# Substitutions in a minibinder against an AA1-like domain-containing protein

The target is an AA1-like domain-containing protein from Pleosporales.

Target sequence: MKFTAPATLLAASVLSPLVSATAYLSYCQVSHSSNGNDFLIKVQSIPDVSKSSICGSSDRQIRSSAKGWSINVKYLTCDTGKTTPDMQILVKLDKQSPSTQRTALFNGLQAAFGSQGFNWNANQCNLAGIPT

Starting binder sequence: LNEFAKVLNAAGKEEREQIKRVVRKALELNEKKAAKGDEDAADDAEKFRRMLEVIDRVDEEKERQQ

Co-folded model of the target and the binder:
Amino acid sequence: MKFTAPATLLAASVLSPLVSATAYLSYCQVSHSSNGNDFLIKVQSIPDVSKSSICGSSDRQIRSSAKGWSINVKYLTCDTGKTTPDMQILVKLDKQSPSTQRTALFNGLQAAFGSQGFNWNANQCNLAGIPT
Amino acid sequence: LNEFAKVLNAAGKEEREQIKRVVRKALELNEKKAAKGDEDAADDAEKFRRMLEVIDRVDEEKERQQ
């Protein structure tokens, strides 16, 4: 069986060097406390044109999304790499279930990146052991 | 904090500095709230002080390994 992987790989290889990488979630660490859940996340492959504005946009869009879900943002801090195309966010979300908090967080981030795109998978934010 | 230490150990120096900056900012915000009587913020501030200690310990350990 030919999966056409060689042709697909060739196309991907040719396009990858010439196309800006789409921002993606690198990791997500969740921890629980009595007043909410902390999410420490890292986003990689942030386009250069976005780097100066992405923390502010992420802050605004996460807070807007959380408000739509009746989630309290207890604090949000953000920093971009000095020389690397990445961003770290530390945010505490209170109220609603942990899964709803995760949805609101990443809907906000998706909105912050807009048409540039943002790749993430909910399984990267493992909620096992986080009380509902 | 064990899972946090794992993230730090996998991170390069610039990434650890970036994490340190977001944690310091969160500490400062919560210290201000704690000074106004917010007990939850006082607890969060103590948590962030401990996280900064973990970052420093990982940094120290990586220096010994060079």
């Amino acid at each position: 069986m030919k999966f056409t992987a060689p042709a697909t790989l060739l196309a991907a290889s040719v396009l990858s060097p010439l196309v800006s990488a789409t921002a993606y979630l690198s990791y997500c660490q969740v921890s629980h406390s009595s007043n909410g859940n902390d999410f420490l996340i890292k986003v990689q492959s942030i386009p250069d044109v976005s780097k100066s504005s992405i923390c502010g946009s992420s802050d605004r869009q996460i807070r807007s999304s959380a408000k739509g879900w009746s989630i309290n943002v207890k604090y949000l801090t953000c920093d971009t790499g000095k020389t690397t195309p990445d961003m770290q966010i530390l945010v505490k979300l209170d109220k609603q279930s942990p899964s709803t908090q995760r949805t609101a967080l990443f809907n906000g981030l998706q909105a912050a990146f807009g048409s540039q795109g943002f790749n993430w998978n909910a399984n990267q934010c493992n909620l096992a052991g986080i009380p509902t | 904090l064990n899972e946090f230490a794992k993230v730090l150990n996998a991170a390069g120096k610039e990434e650890r500095e970036q994490i340190k900056r977001v944690v310091r900012k969160a500490l400062e915000l919560n210290e201000k709230k704690a000074a106004k009587g917010d007990e939850d913020a006082a607890d969060d501030a103590e948590k962030f002080r401990r996280m900064l200690e973990v970052i420093d310990r990982v940094d120290e350990e990586k220096e010994r390994q060079q």

All structures and binding effects are computed rather than measured, and may be mistaken.

## 1. Ile19Tyr/Lys25Gln

The Ile19Tyr/Lys25Gln mutant is predicted to bind far less avidly than its parent, the starting design. On binder helix 2, Tyr19 adds packing against target Leu40. Gln25 still touches target Thr77, but lacks the lysine's salt bridge to Asp79 and hydrogen bond to the Cys78 backbone. Either these losses or the bulky ring could be responsible, and the parent is retained.

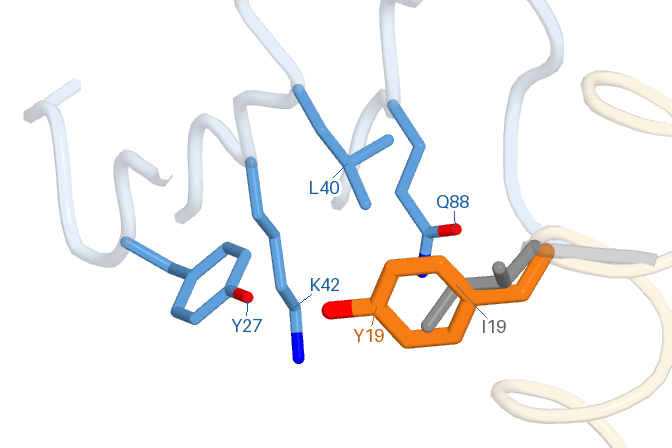
Ile19Tyr, with the old side chain in gray, the new one in orange and target Tyr27, Leu40, Lys42 and Gln88 in blue. Throughout, dashed lines are the polar contacts of just the one model drawn; the description keeps to bonds found in a majority of the models.

## 2. Glu15Ile/Ile19Leu

With Glu15Ile/Ile19Leu, the binder is expected to bind about as before. Ile15, on helix 2, gives up a salt bridge to target Lys42 and a hydrogen bond to Tyr27, while binder Leu19 reaches target Leu40. New nonpolar packing may offset the lost polar contacts. Neither substitution is kept.

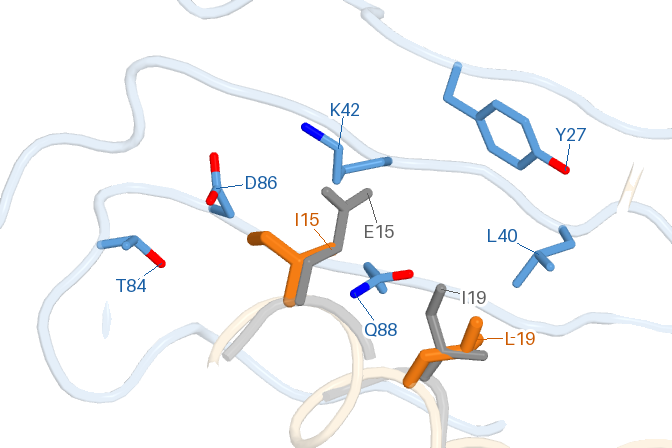
Glu15Ile/Ile19Leu near target Tyr27, Leu40, Lys42 and Gln88.

## 3. Ile19Leu/Arg21Glu

Ile19Leu/Arg21Glu gives a much worse predicted binder and is discarded. Leu19 packs as in the previous mutant, which directs suspicion to position 21 on helix 2. Arginine there forms a salt bridge with target Asp79, whereas glutamate sets a negative charge against that carboxylate. Repulsion is a plausible cause, even though the arginine's unfavorable proximity to target Lys82 is removed.

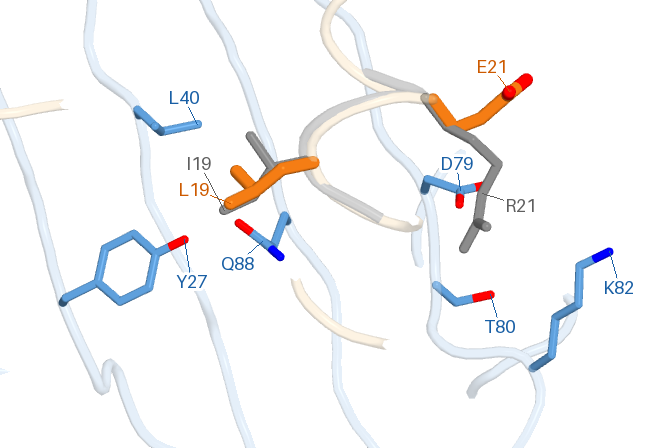
Ile19Leu/Arg21Glu with target Leu40, Asp79, Lys82 and Gln88.

## 4. Arg21His/Lys25His

The Arg21His/Lys25His mutant is predicted to be strongly affinity-reducing and is not kept. In the parent, binder Arg21 and Lys25 pair with target Asp79. Histidine is shorter and mostly uncharged, so it probably serves that site poorly, although the mutant has no reliable bound model in which to check this.

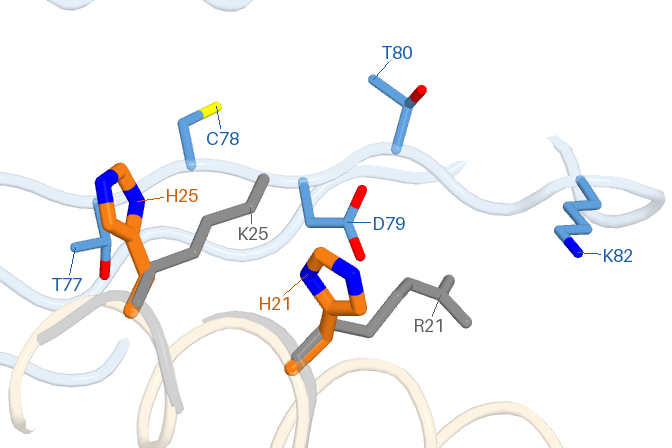
Arg21His/Lys25His with target Thr77, Cys78, Asp79 and Lys82.

## 5. Ala26Gly/Lys33Arg

Given Ala26Gly/Lys33Arg, the mutant is expected to fall far short of the parent, which stays. On helix 2, Ala26 only grazes target Thr77 and Leu90, and binder Lys33 hydrogen-bonds to the backbone of target Lys74. Glycine may destabilize the helix, but the mutant cannot be placed with confidence, so its contacts offer no explanation.

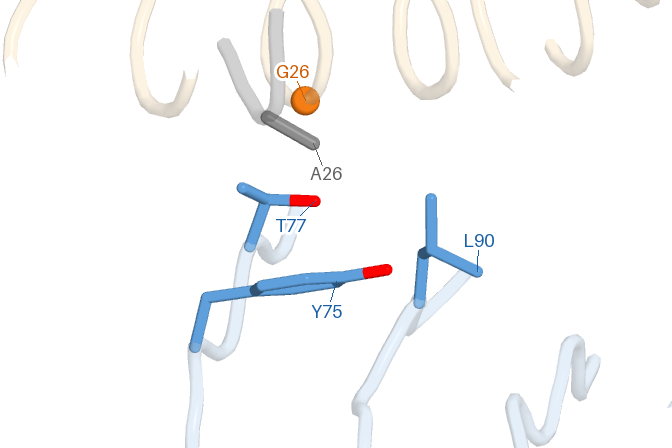
Ala26Gly with target Tyr75, Thr77 and Leu90.

## 6. Glu3Pro/Glu15Asp

The Glu3Pro/Glu15Asp mutant is predicted to bind more avidly and becomes the parent. Near the start of helix 1, Pro3 exchanges a backbone hydrogen bond to target Gln29 for packing against Ser31, and binder Phe4 gains contact with target Gln29, Ser31 and Leu90. The shorter Asp15 preserves the links to target Tyr27 and Lys42 and adds a hydrogen bond to Gln88. Better seating of helix 1, a fuller polar network, or both could outweigh the contacts lost elsewhere.

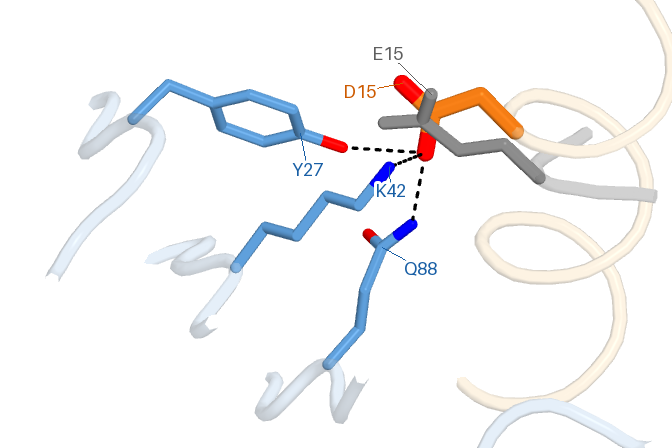
Glu15Asp among target Tyr27, Lys42 and Gln88.

## 7. Arg21Lys/Ala26Ile

With Arg21Lys/Ala26Ile, the binder is expected to bind much more loosely, and the parent stands. Lys21 keeps the salt bridge to target Asp79 but not the packing. Ile26 presses against target Tyr75, Thr77 and Leu90, while binder Val22 loses its backbone hydrogen bond to target Thr77 and its contact with Cys78. The larger side chain may wedge helix 2 away from this strand.

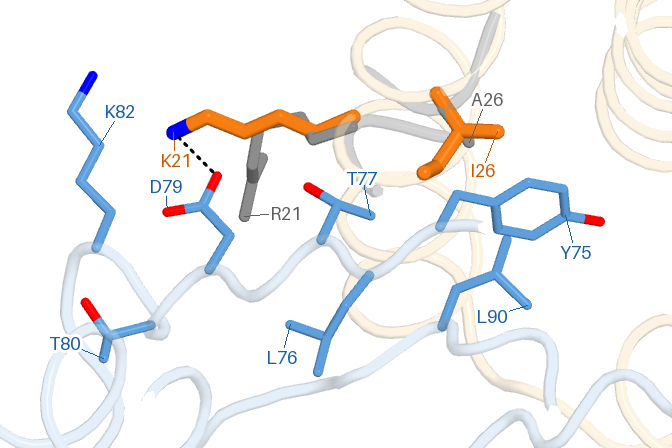
Arg21Lys/Ala26Ile beside target Tyr75, Thr77, Asp79 and Leu90.

## 8. Phe4Trp/Ala26Gln

Phe4Trp/Ala26Gln yields a far weaker computed binder and is dropped. Trp4 retains most of the phenylalanine's packing but loses target Ser31. Gln26 hydrogen-bonds to target Thr77 and lies against Tyr75 and Leu90, yet binder Val22 loses the same contacts as with Ile26. The recurrence suggests crowding at position 26, although the tryptophan may also contribute.

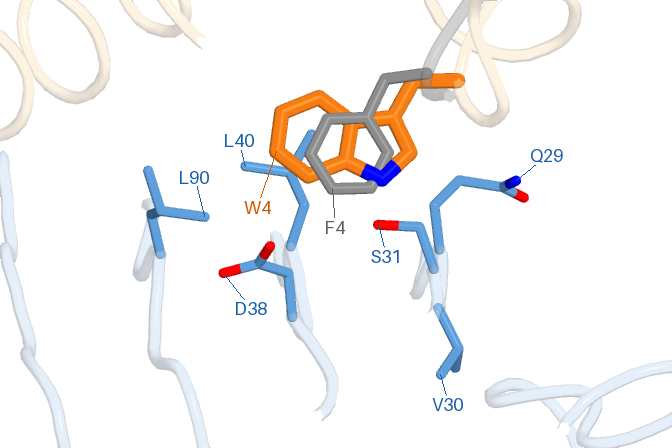
Phe4Trp near target Gln29, Ser31, Leu40 and Leu90.

## 9. Leu29Trp/Lys33Gln

The Leu29Trp/Lys33Gln mutant is modelled as roughly affinity-neutral. On helix 2, Leu29 hardly reaches the target, whereas Trp29 rests against target Tyr75. Binder Gln33 forfeits the hydrogen bond to the target Lys74 backbone. Gain and loss may cancel, or both may be minor, and the parent is unchanged.

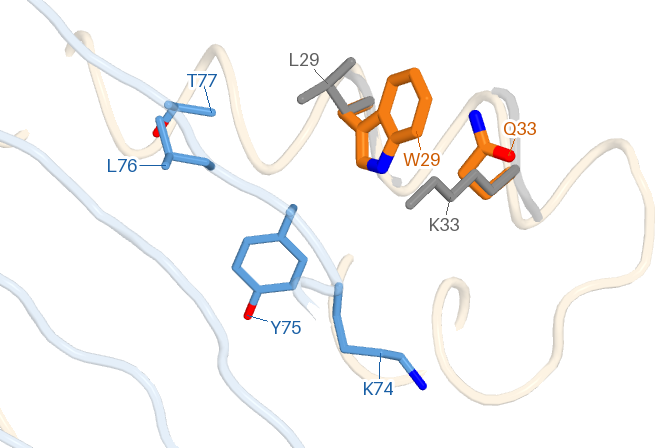
Leu29Trp/Lys33Gln alongside target Lys74, Tyr75, Leu76 and Thr77.

## 10. Val7Leu/Phe48Leu

Given Val7Leu/Phe48Leu, the mutant is expected to surpass the parent, and both substitutions are carried forward. Leu7 on helix 1 covers target Tyr27 and Gln29, as valine does. Leu48 on helix 3 keeps target Tyr75 but releases Leu90. Binder Ala26 now meets target Tyr75, and the backbones of binder Pro3 and Asp15 hydrogen-bond to target Gln29 and Gln88, respectively, although helix 1 sheds some packing. The helices may settle more comfortably on the sheet, but neither leucine can be credited alone.

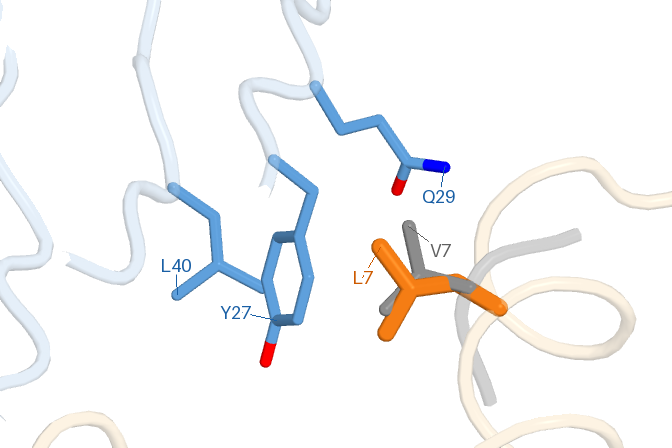
Val7Leu with target Tyr27, Gln29 and Leu40.

## 11. Glu14Gln/Ile19Thr

The Glu14Gln/Ile19Thr mutant is predicted to bind much as the parent does and is not adopted. On helix 2, Gln14 loses the hydrogen bond to target loop residue Thr83. Binder Thr19 trades packing against target Leu40 for a hydrogen bond to Gln88, suggesting that a small polar side chain is acceptable here.

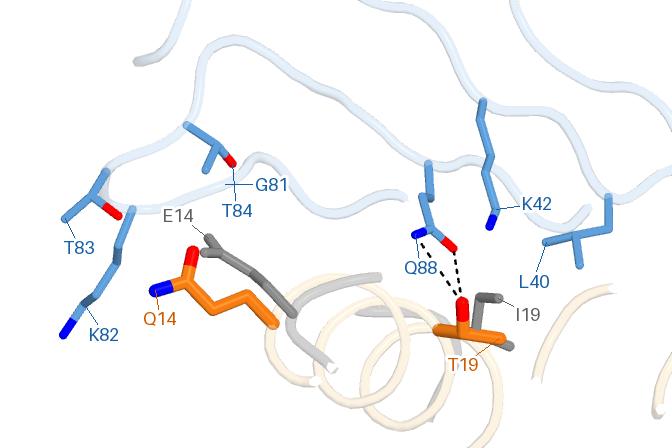
Glu14Gln/Ile19Thr near target Leu40, Thr83, Thr84 and Gln88.

## 12. Asn9Gln/Lys47Asp

With Asn9Gln/Lys47Asp, modelled binding stays about the same, and the parent is retained. Position 9 on helix 1 makes no lasting target contact in either form. On helix 3, Lys47 pairs with target Asp38 and hydrogen-bonds to Ser31 and Ser33; aspartate pairs with target Lys92 instead. Nearby partners of either sign probably make the charge reversal tolerable.

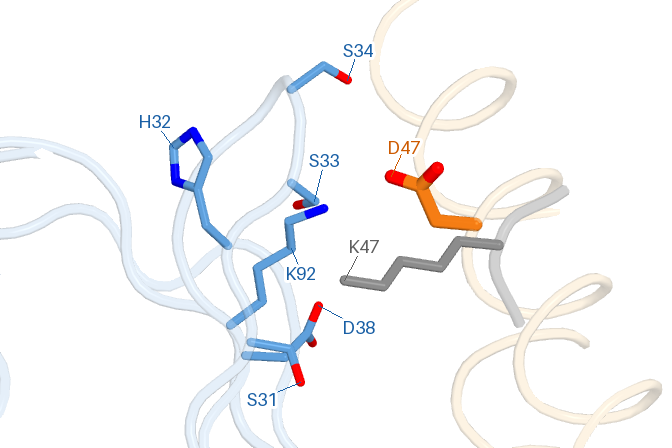
Lys47Asp among target Ser31, Ser33, Asp38 and Lys92.

## 13. Lys47Tyr/Glu53Arg

Lys47Tyr/Glu53Arg brings no clear change in predicted binding and is not kept. Tyr47 replaces the lysine's polar contacts with packing against target Ser33, while position 53, also on helix 3, remains out of steady contact. A charge at binder position 47 appears dispensable.

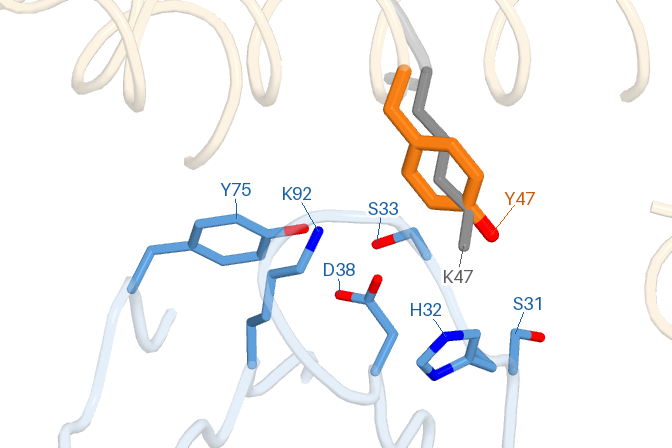
Lys47Tyr with target Ser33, Asp38, Tyr75 and Lys92.

## 14. Pro3Ser/Leu7Ile

The Pro3Ser/Leu7Ile mutant is computed to be essentially affinity-neutral, so the parent stays. Ser3 hydrogen-bonds to target Gln29 in place of the proline backbone, and binder Ile7 covers target Tyr27 and Gln29 as leucine does. Keeping the same partners probably accounts for the tolerance.

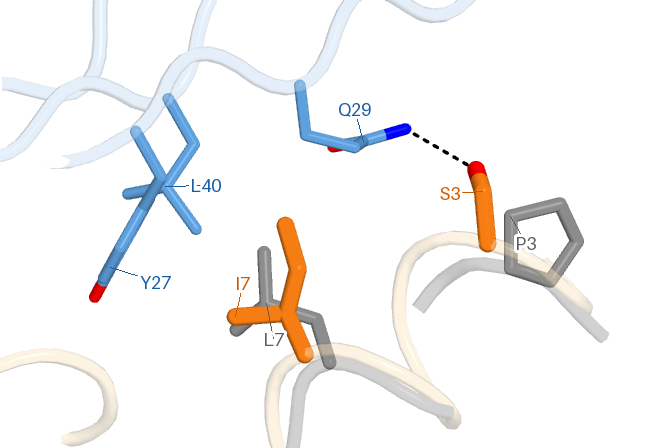
Pro3Ser/Leu7Ile beside target Tyr27, Gln29 and Leu40.

## 15. Asp15Gln/Val23Leu

Given Asp15Gln/Val23Leu, the mutant is expected to roughly equal the parent and does not replace it. Gln15 loses the salt bridge to target Lys42 but hydrogen-bonds to Tyr27, Lys42 and Gln88. It also removes a negative charge near target Asp86, which may help compensate. Binder position 23 only brushes target Leu90 with either side chain.

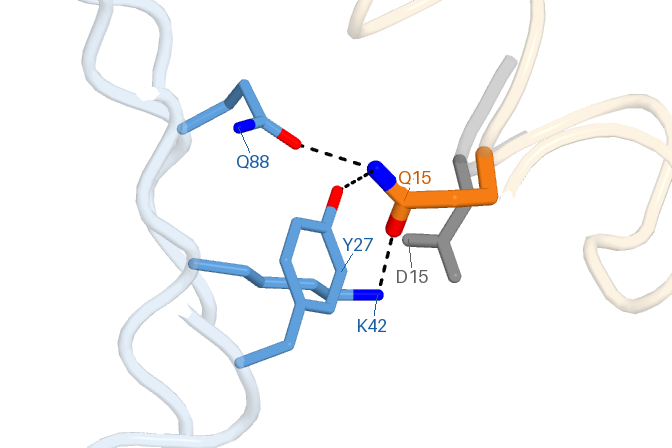
Asp15Gln among target Tyr27, Lys42 and Gln88.

## 16. Arg21Asn/Asp40Ser

The Arg21Asn/Asp40Ser mutant is predicted to bind about as avidly as the parent, which is retained. Salt bridges give way to hydrogen bonds: Asn21 still engages target Asp79, and Ser40 on helix 3 engages target Lys74 as well as Asn35. Binder position 21 therefore seems not to need a positive charge.

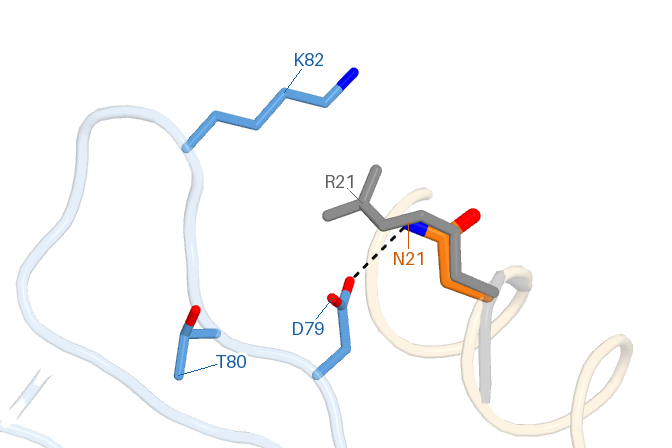
Arg21Asn near target Asp79, Thr80 and Lys82.

## 17. Ile19His/Asp40Thr

With Ile19His/Asp40Thr, the binder is expected to bind far more loosely, and the mutant is discarded. In the parent, Ile19 lies against target Leu40 and Asp40 pairs with target Lys74; the new contacts are too uncertain to describe. Since serine is tolerated at position 40 and Tyr19 also accompanies a large decline, the ring at position 19 is the likelier cause.

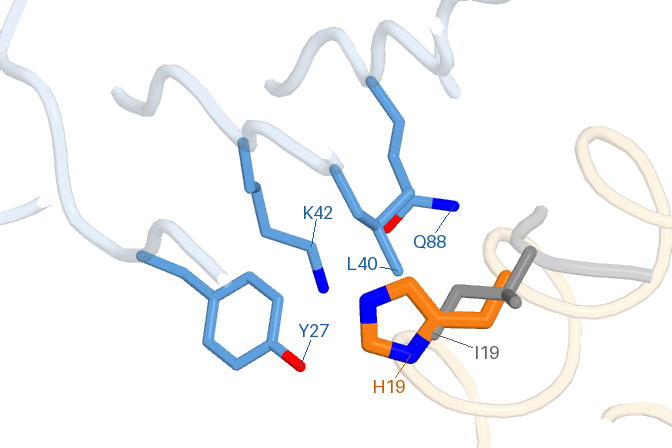
Ile19His with target Tyr27, Leu40, Lys42 and Gln88.

## 18. Asp15Asn/Lys47Arg

Asp15Asn/Lys47Arg leaves computed binding about level and is not adopted. Asn15 loses the salt bridge to target Lys42 but still touches it, and hydrogen-bonds to Tyr27 and Gln88. Binder Arg47 preserves the salt bridge to target Asp38. Hydrogen bonding again appears able to stand in for charge at position 15.

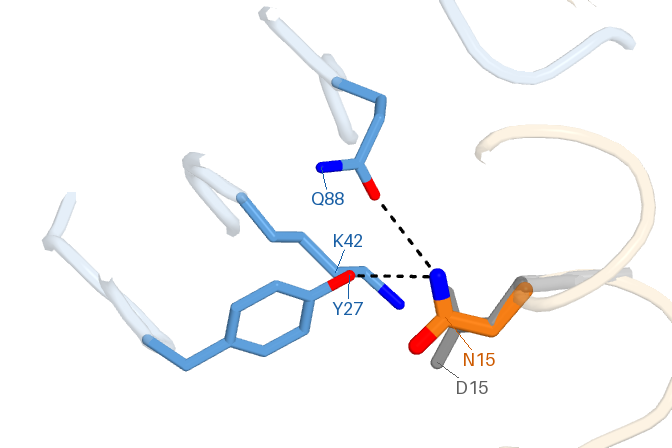
Asp15Asn beside target Tyr27, Lys42 and Gln88.

## 19. Ala26Asn/Asp44Glu

The Ala26Asn/Asp44Glu mutant is predicted to be strongly affinity-reducing and is rejected. In the parent, Ala26 and helix 3 residue Asp44 both touch target Tyr75, and the aspartate also bonds to target Asn35 and Lys92. Enlarging either could disturb this fit, but no dependable bound structure is available to distinguish them.

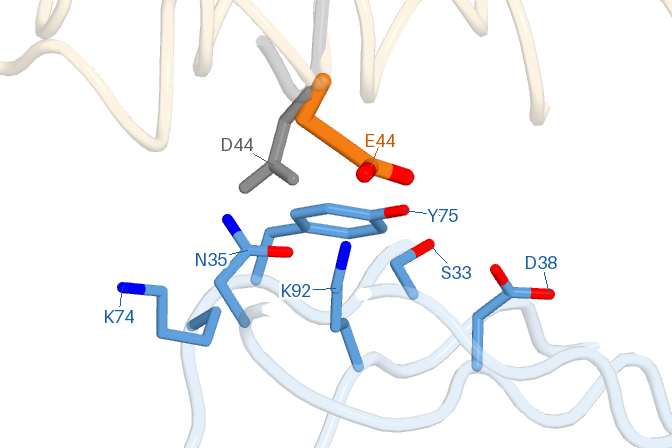
Asp44Glu, laid onto the parent's pose, with target Asn35, Tyr75 and Lys92.

## Final design and what the predictions favor

The best design carries Glu3Pro/Val7Leu/Glu15Asp/Phe48Leu, from mutants 6 and 10. It has a confidently modelled interface and is predicted to bind far better than the starting design.

Final binder sequence: LNPFAKLLNAAGKEDREQIKRVVRKALELNEKKAAKGDEDAADDAEKLRRMLEVIDRVDEEKERQQ

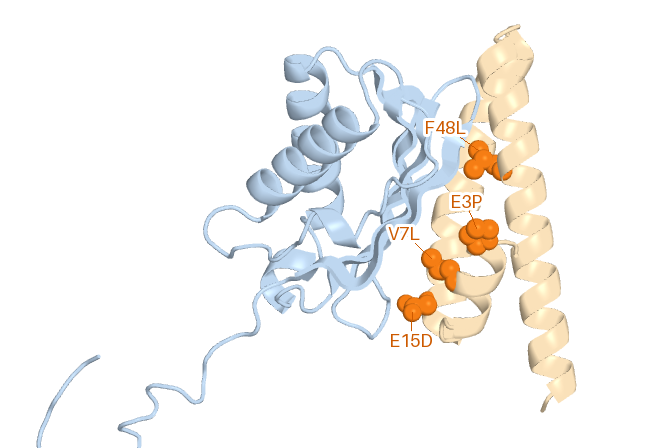
The final complex, with the target in pale blue, the binder in pale orange and side chains that differ from the start as orange spheres.

The predictions favor moderately sized nonpolar side chains against the target's strands: binder Phe4 and Ile19 on target Leu40, binder Leu7 on target Tyr27, and binder Ala26 and Leu48 on target Tyr75. Helix 2 carries much of the interface, including Gln18 and Val22, which contact the target around Asp79 but are never varied.

Among polar contacts, the models favor aspartate or a neutral amide at binder position 15, facing target Lys42 and Gln88. Target Asp79 is suited by lysine at binder position 25 and arginine or asparagine at 21, and target Lys92 by binder Asp44. Binder position 47 accepts varied chemistry.

The predictions argue against a negative charge at binder position 21, aromatic rings at 19, and replacing Lys25 or Ala26. Every substitution at 26, smaller or larger, accompanies a large predicted loss, even when it adds contacts. Because all substitutions come in pairs, these single-position preferences remain inferences.